# Editing an antibody Fv against a Methylobacterium DUF1488 protein

A histidine, flanked by threonine and glycine, sits in a loop near the N terminus of the target, a DUF1488 domain-containing protein from Methylobacterium. All structures and binding outcomes described here are computed predictions, not measurements.

Target sequence: MPLERYTHGSPHYDAGTEGAIRFPMTDGQRVIACEITAEVLRDTFGEDGSDPLDEFLRHRAAIEAAASRAFDVGSFPNDLMELTTADFRGARPS

Starting Fv: VH: QVQLLESGAELARPGASVKLSCKASGYTFKTAYMQWVRQRPGQGLEWIGAIDPSDGLTRYSQKFKGKATLTADTSSSTASMQLSSLASEDSAVYYCAREEFTIDYWGQGTSVTVSS VL: DIQMTQSPSSLSASLGGKVTITCKANQDISNHLAWYQHKPGKGPRLLIYYASKLQSGISSRFSGSGSGRDYSFSISNLEPEDAATYYCLQTNKEPVTFGGGTKLEIK

In silico complex, binder last:
Amino acid sequence: MPLERYTHGSPHYDAGTEGAIRFPMTDGQRVIACEITAEVLRDTFGEDGSDPLDEFLRHRAAIEAAASRAFDVGSFPNDLMELTTADFRGARPS
Amino acid sequence: QVQLLESGAELARPGASVKLSCKASGYTFKTAYMQWVRQRPGQGLEWIGAIDPSDGLTRYSQKFKGKATLTADTSSSTASMQLSSLASEDSAVYYCAREEFTIDYWGQGTSVTVSS
Amino acid sequence: DIQMTQSPSSLSASLGGKVTITCKANQDISNHLAWYQHKPGKGPRLLIYYASKLQSGISSRFSGSGSGRDYSFSISNLEPEDAATYYCLQTNKEPVTFGGGTKLEIK
Repeated sequence: MPLERYTHGSPHYDAGTEGAIRFPMTDGQRVIACEITAEVLRDTFGEDGSDPLDEFLRHRAAIEAAASRAFDVGSFPNDLMELTTADFRGARPS
Repeated sequence: QVQLLESGAELARPGASVKLSCKASGYTFKTAYMQWVRQRPGQGLEWIGAIDPSDGLTRYSQKFKGKATLTADTSSSTASMQLSSLASEDSAVYYCAREEFTIDYWGQGTSVTVSS
Repeated sequence: DIQMTQSPSSLSASLGGKVTITCKANQDISNHLAWYQHKPGKGPRLLIYYASKLQSGISSRFSGSGSGRDYSFSISNLEPEDAATYYCLQTNKEPVTFGGGTKLEIK
């Protein structure tokens, strides 16, 4: 089941993780707390000096697609999914 | 400081449509969702739907699909809700509310009265 | 849909006292619950979010607790301006739903 944007809890900086953006997504059954760090954003999209939240919004479609793909192939028992640069490589699992 | 200024009271006949507006200030409009909630006389609060101003994506309560249409104009920092095919049960106060990580700021409410 | 049963529907309390209001969900909402104060002619005001976190600028006389399906909200050292209607809201699943409200009168 692909993830969709959950419209309760806008993308925001995580108070406990420096430089991370939290954004909620849903498969219709549960809400997954997705997270992407400023380092992963920079390493994936190559933008230096940008505000991480602005960078997230510019690349939001790609980030959400990567989250949905990672969810389809992973297990997330705490409803938390931390994206890494590997999640943006475009490789198909089969 | 975050402010949400809602449009003025509406008086409408059954079957008409009205468009309510919510002008936001004090934050970057496209970075937060805008929620819409109503309260009928003597009743509690009901969620209508939400819009993400960054790309116009909307979600609606099933009860309000076909009744409410949400839009957002980032150039004017204004979210709008159109209510169609008005009936007496649509008479209520309608609120817009910003949601960053939670719904944290509300407008003052817009009264809609539907009478024959 | 997630049903939020809020109790009591109304209560009266004395200045300086303490009240507790509860919300029970018909399924686990994983602390995705907020509490609002609503006075006539104004928009609701956020008091507590994520079950127990105090919103910035809100008095520590307000508190929230709970988990799973069962949540509580308390006001201590009641003041005249605490007279209002209070609502819980769950945002764990769409449609997001409010409790039925609790009208608090200060006598």

Numbering runs sequentially along each chain, without an antibody scheme. Binder residues are marked VH or VL, and unmarked residues belong to the target. Each variant is compared with the parent sequence, the best design so far.

## VH tyrosine 33 to leucine

VH Tyr33 lies in CDR-H1, its contacts unknown because the starting Fv cannot be placed reliably on the target. What leucine produces is weaker predicted binding, and the edit is dropped. The variant's placement is also uncertain, so contacts offer no explanation.

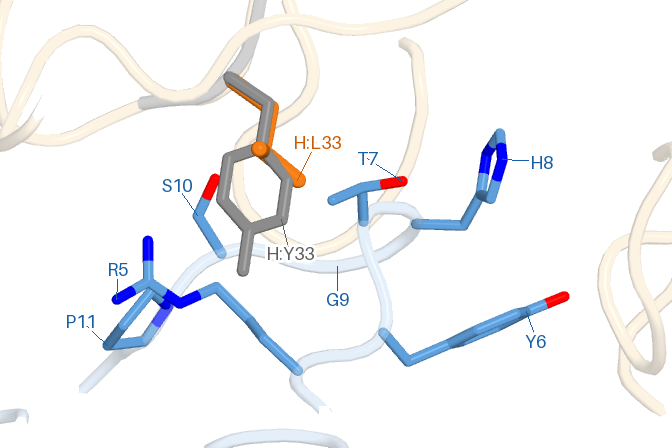
VH tyrosine 33 to leucine beside target Arg5 through Pro11, with the old side chain gray, the new one orange and the target blue. Here and below, any dashes link polar atoms that lie close in one sampled model; a bond that most other predictions lack is treated as absent in the text.

## VL histidine 32 to tyrosine

VL His32, in CDR-L1, likewise has no assignable partner. If it becomes tyrosine, predicted binding goes up, and the edit enters the parent sequence. The new ring rests on Val31, a hydrophobic contact that may help settle the Fv in one orientation.

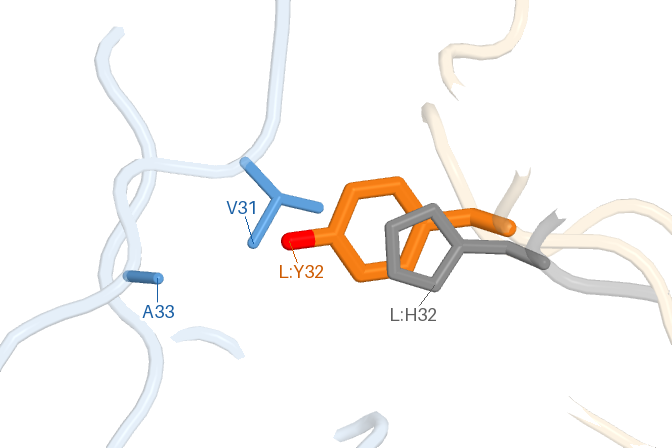
VL histidine 32 to tyrosine, with target Val31 and Ala33.

## VH glutamate 100 to aspartate and VL tyrosine 32 to glutamine

VH Glu100, in CDR-H3, shares a backbone hydrogen bond with Ser10, while VL Tyr32 covers Val31. These edits leave the modelled hold far looser and are discarded. No dependable complex emerges. Losing the ring is a plausible cause, but neither edit is isolated.

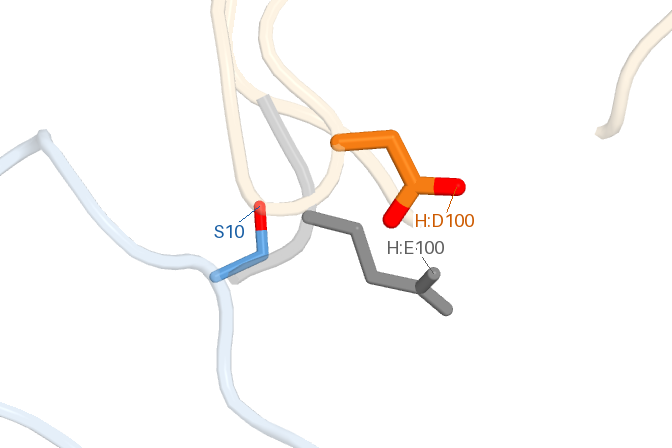
VH glutamate 100 to aspartate, with target Ser10.

## VH arginine 59 to histidine and VH glutamate 99 to aspartate

VH Arg59, in CDR-H2, forms a salt bridge with Glu4 and lies against Thr7. VH Glu99, in CDR-H3, hydrogen-bonds to His8, Gly9 and Ser10. Introducing both edits raises predicted binding greatly, and both are carried forward.

VH His59 only grazes Arg5 and Thr7. VH Asp99 loses the His8 bond but still packs there and bonds to Gly9 and Ser10. Elsewhere, VH Tyr33 gains Pro11, and VL Asn92 gains Arg30 packing and a backbone bond with Val31. Shorter side chains may let the Fv seat more closely, though the credit belongs to the pair.

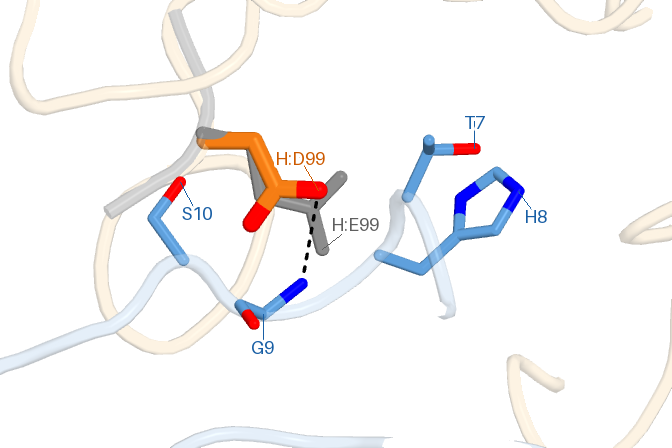
VH glutamate 99 to aspartate, with target Thr7 through Ser10.

## VH aspartate 52 to glutamate, VH phenylalanine 101 to lysine and VL asparagine 92 to arginine

VH Asp52 (CDR-H2) forms salt bridges with Arg5 and Arg60, VH Phe101 (CDR-H3) leans on His12, and VL Asn92 (CDR-L3) engages Arg30 and Val31. What these edits produce is much weaker predicted binding, so the parent sequence stands.

VH Glu52 keeps only Arg60, while VH Lys101 still meets His12. VL Arg92 trades the Val31 bonds for one to the Gln29 backbone. The lost bridge may matter, as may positive charge placed beside Arg30.

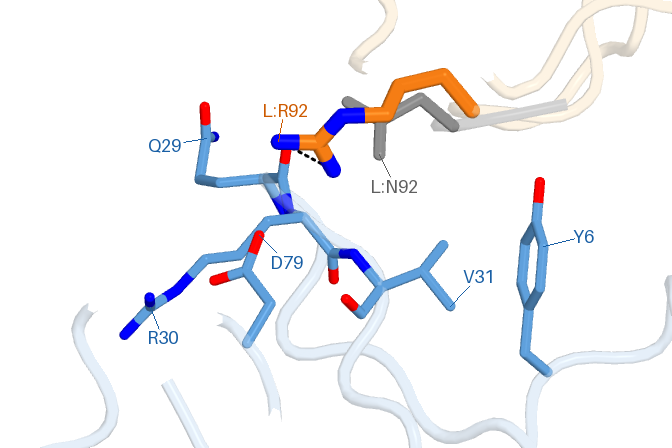
VL asparagine 92 to arginine, with target Gln29, Arg30 and Val31.

## VL valine 96 to arginine

VL Val96, in CDR-L3, sits against His8. If it becomes arginine, predicted binding falls sharply, and valine stays. The Fv no longer adopts a clear position, probably because a long, charged side chain fits poorly beside the histidine.

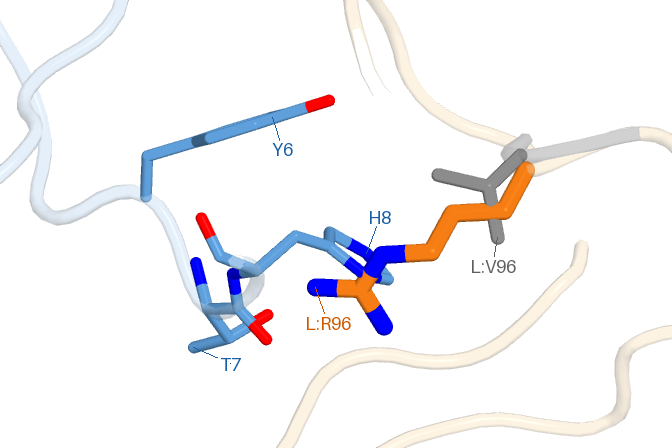
VL valine 96 to arginine, laid onto the parent's pose, with target Tyr6, Thr7 and His8.

## VH phenylalanine 101 to glycine

VH Phe101 contacts His12. Removing its side chain leaves the modelled hold about as it was, and the edit is not kept. VH Gly101 bonds to Ser10 through its backbone, while VH Tyr33 and VH Glu100 lose their bonds to that residue. New hydrogen bonds, including one from VH Trp47 to His8, may offset the losses.

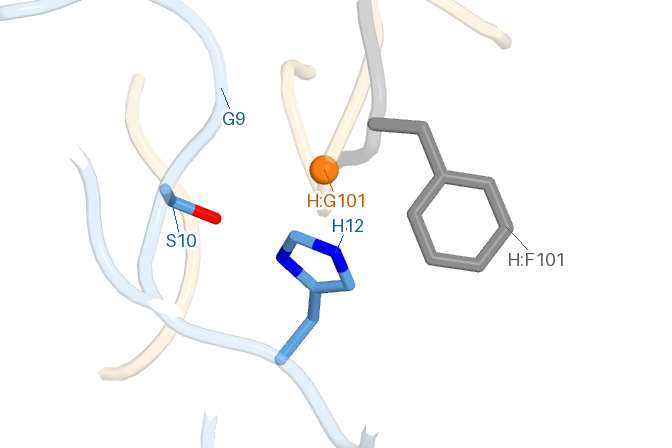
VH phenylalanine 101 to glycine, with target Gly9, Ser10 and His12.

## VL tyrosine 32 to aspartate

VL Tyr32 rests on Val31. Introducing aspartate lowers predicted binding severely, so tyrosine remains. VL Asp32 finds no lasting partner, and VL Asn92 loses its Arg30 packing and backbone pairing with Val31. A small carboxylate apparently cannot replace a ring against this hydrophobic strand residue.

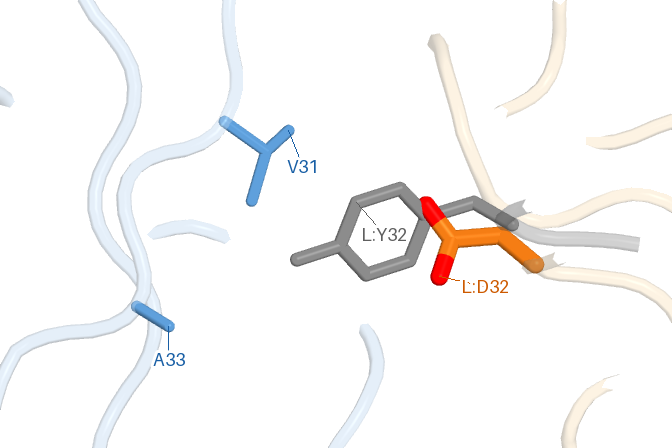
VL tyrosine 32 to aspartate, with target Val31 and Ala33.

## VH alanine 32 to lysine, VH serine 54 to tyrosine and VH phenylalanine 101 to leucine

VH Ala32 (CDR-H1) brushes Ser10, VH Ser54 (CDR-H2) skims Arg5, Leu57 and Arg60, and VH Phe101 meets His12. Together the edits produce tighter predicted binding, and all join the parent sequence.

VH Tyr54 now lies against the target's helical Leu57, whereas VH Lys32 and VH Leu101 repeat their predecessors' contacts. The added hydrophobic packing is a possible explanation, but the contributions cannot be separated.

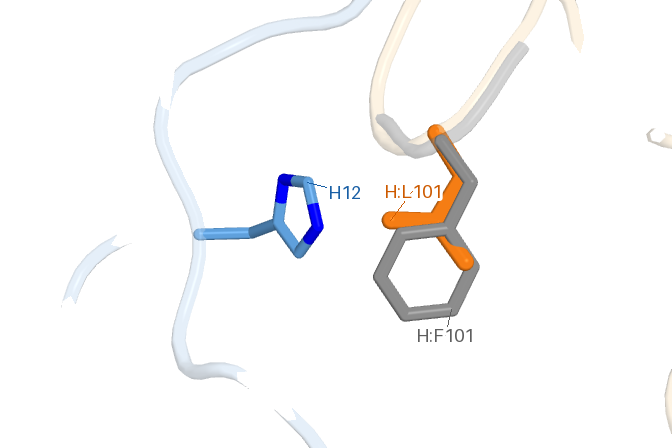
VH phenylalanine 101 to leucine, with target His12.

## VH tyrosine 54 to serine and VH aspartate 99 to glutamine

VH Tyr54 covers target Leu57, and VH Asp99 engages His8 through Ser10. If both are replaced, predicted binding goes down, and neither edit is retained.

VH Ser54 scarcely reaches the helix. VH Gln99 still contacts the loop, but VH Tyr33 loses Tyr6 and VH Gln35 loses His8. Reduced packing and a shifted loop may outweigh gains such as a salt bridge from VH Lys30 to target Asp54.

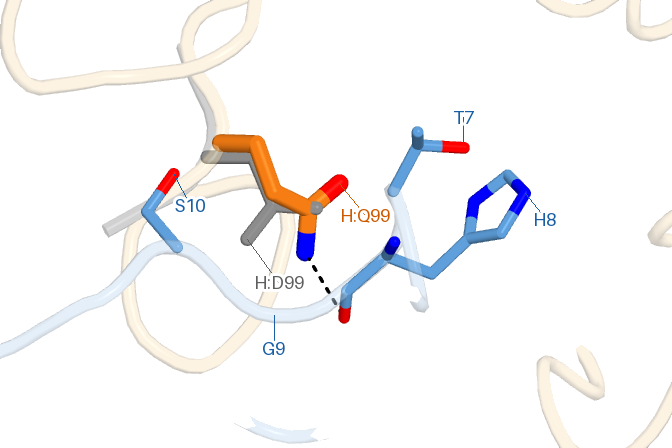
VH aspartate 99 to glutamine, with target Thr7 through Ser10.

## VH tyrosine 33 to phenylalanine, VH leucine 101 to aspartate and VL valine 96 to tryptophan

VH Tyr33 lies along the loop, hydrogen-bonding to Arg60, Ser10 and the Tyr6 backbone. VH Leu101 touches His12, and VL Val96 touches His8. The edits leave the modelled hold much looser and are dropped.

Lacking a hydroxyl, VH Phe33 follows the loop without the Tyr6 and Arg60 bonds. VH Asp101 makes only glancing contacts. VL Trp96 still meets His8, but VH Gln35 and VH Trp47 lose it, suggesting crowding. Any of these changes could contribute.

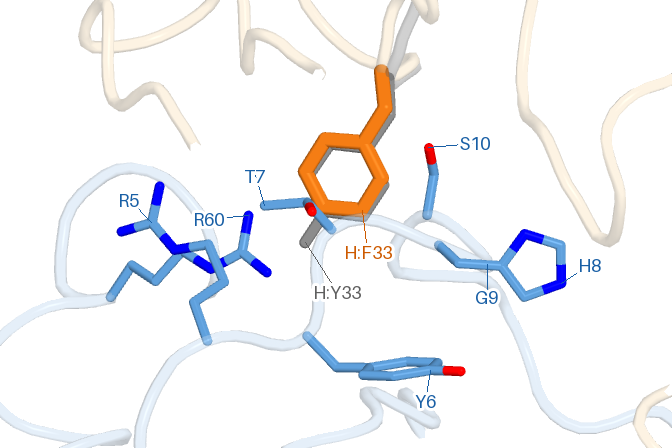
VH tyrosine 33 to phenylalanine, with target Arg5 through Ser10 and Arg60.

## VL tyrosine 32 to phenylalanine and VL glutamate 94 to phenylalanine

VL Tyr32 covers Val31, while VL Glu94, in CDR-L3, touches Tyr6 and hydrogen-bonds to Thr7 and His8. Introducing both phenylalanines leaves predicted binding essentially intact, and the parent sequence stands.

VL Phe32 retains Val31, suggesting that the hydroxyl is dispensable. VL Phe94 lies along Tyr6 through His8, where packing may compensate for its lost hydrogen bonds.

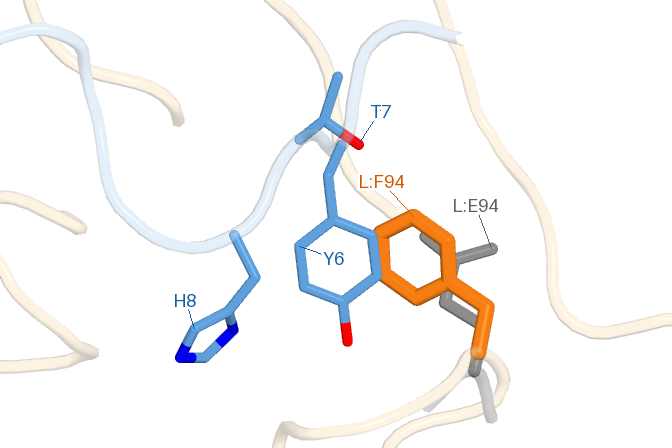
VL glutamate 94 to phenylalanine, with target Tyr6, Thr7 and His8.

## VL asparagine 92 to glutamate

VL Asn92 leans on Arg30 and bonds to the Val31 backbone. What glutamate produces is roughly unaltered predicted binding, and it is not adopted. The Arg30 packing and backbone pairing survive, so the side-chain amide seems to add little.

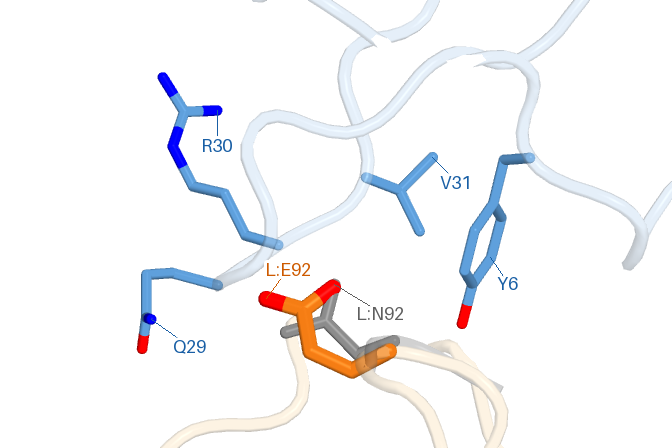
VL asparagine 92 to glutamate, with target Gln29, Arg30 and Val31.

## VH tyrosine 33 to arginine, VH glutamine 35 to leucine and VL tyrosine 32 to tryptophan

VH Tyr33 spans the loop, VH Gln35 (CDR-H1) bonds to His8 and the Thr7 backbone, and VL Tyr32 meets Val31. If all are changed, predicted binding drops steeply, and the variant is set aside.

No trustworthy complex remains to explain the loss. Repulsion from Arg60, missing hydrogen bonds and excess bulk at Val31 are all possibilities.

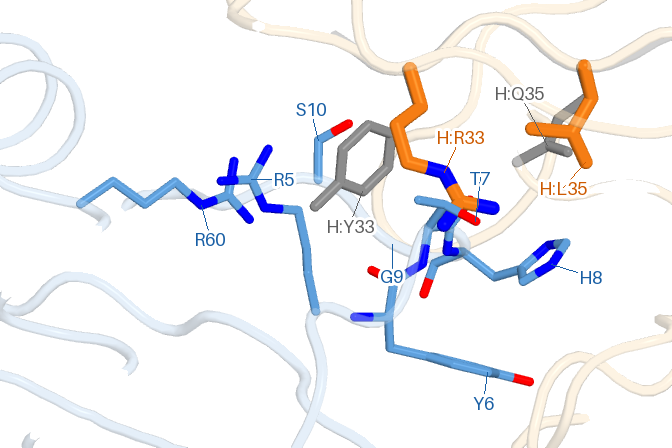
VH tyrosine 33 to arginine and VH glutamine 35 to leucine, laid onto the parent's pose, with target Arg5 through Ser10 and Arg60.

## VH glutamate 100 to serine

VH Glu100 pairs with Ser10, backbone to backbone. Serine leaves the modelled hold much as it was and is not carried forward. The same bond persists, presumably because it does not require the glutamate side chain.

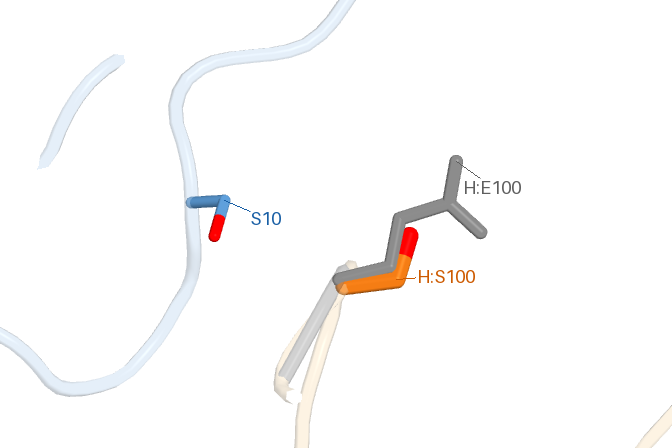
VH glutamate 100 to serine, with target Ser10.

## VH threonine 31 to asparagine

VH Thr31, in CDR-H1, touches target Leu57. Introducing asparagine leaves predicted binding about level, so threonine stays. The similarly sized side chain keeps that contact, which may explain the tolerance, although VL Glu94 loses its Tyr6 packing.

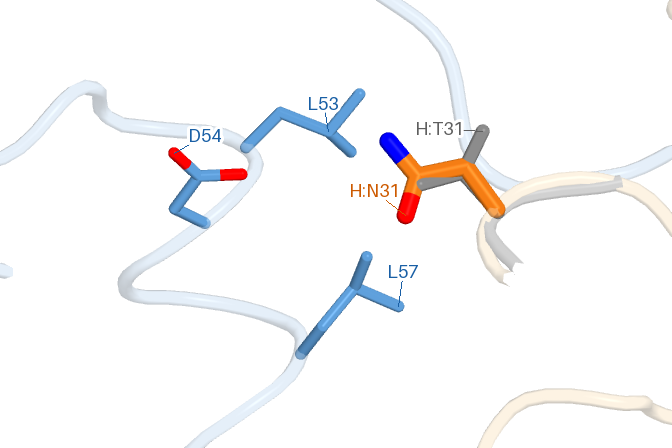
VH threonine 31 to asparagine, with target Leu53, Asp54 and Leu57.

## VH leucine 57 to methionine

VH Leu57, in CDR-H2, lies against Arg5. What methionine produces is practically unchanged predicted binding, and leucine is retained. VH Met57 makes the same contact, probably because either nonpolar side chain suits the arginine's aliphatic stem.

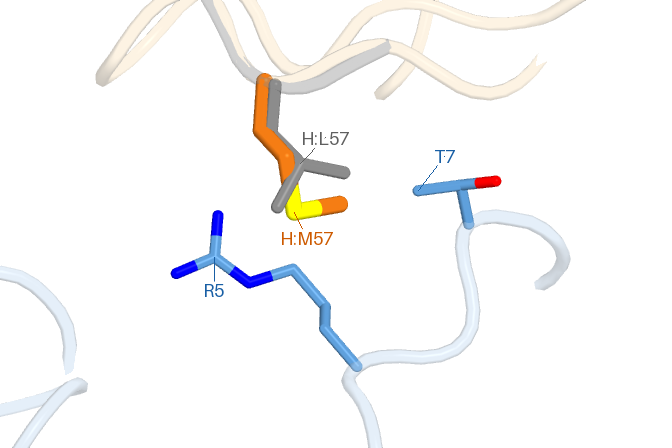
VH leucine 57 to methionine, with target Arg5 and Thr7.

## The resulting design and the target's preferences

The best design overall combines VL histidine 32 to tyrosine with five VH edits: alanine 32 to lysine, serine 54 to tyrosine, arginine 59 to histidine, glutamate 99 to aspartate and phenylalanine 101 to leucine. It is predicted to bind far better than the starting Fv, through a confidently modelled interface.

Final Fv: VH: QVQLLESGAELARPGASVKLSCKASGYTFKTKYMQWVRQRPGQGLEWIGAIDPYDGLTHYSQKFKGKATLTADTSSSTASMQLSSLASEDSAVYYCARDELTIDYWGQGTSVTVSS VL: DIQMTQSPSSLSASLGGKVTITCKANQDISNYLAWYQHKPGKGPRLLIYYASKLQSGISSRFSGSGSGRDYSFSISNLEPEDAATYYCLQTNKEPVTFGGGTKLEIK

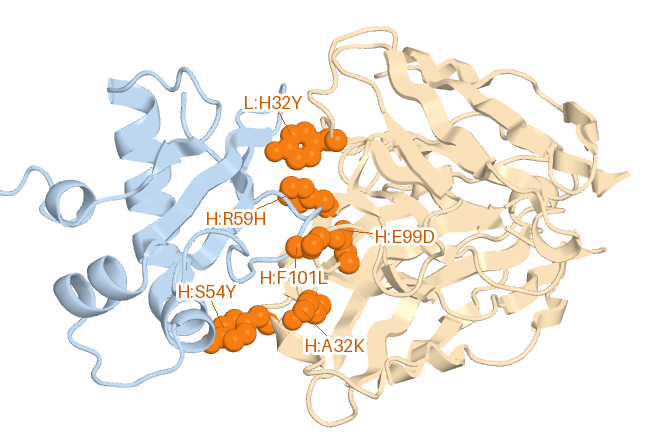
The final complex, with the target pale blue, the binder pale orange and side chains that differ from the start as orange spheres.

The predictions favor a binder that surrounds His8 and holds its loop. VH Tyr33 supplies a ring and hydroxyl, VH Gln35 and VH Asp99 supply hydrogen bonds, and framework VH Trp47, VL Glu94 and a compact, nonpolar VL Val96 pack around the histidine. The shorter side chains at VH 59 and VH 99 are favored as a pair.

Beyond that loop's center, the models favor tyrosine or probably phenylalanine at VL 32 against Val31, supported by backbone pairing from VL 92. Acidic VH Asp52 and VH Asp55 meet Arg5, the former also reaching Arg60, and VH Tyr54 covers target Leu57, though its benefit is never isolated.

VH 31, 57, 100 and 101 and VL 92 each tolerate an individual substitution without predicted gain. The clearest things to avoid are arginine at VL 96 and aspartate at VL 32, both charges at packing sites, and replacement of VH Tyr33, which accompanies weaker predicted binding in every variant that includes it.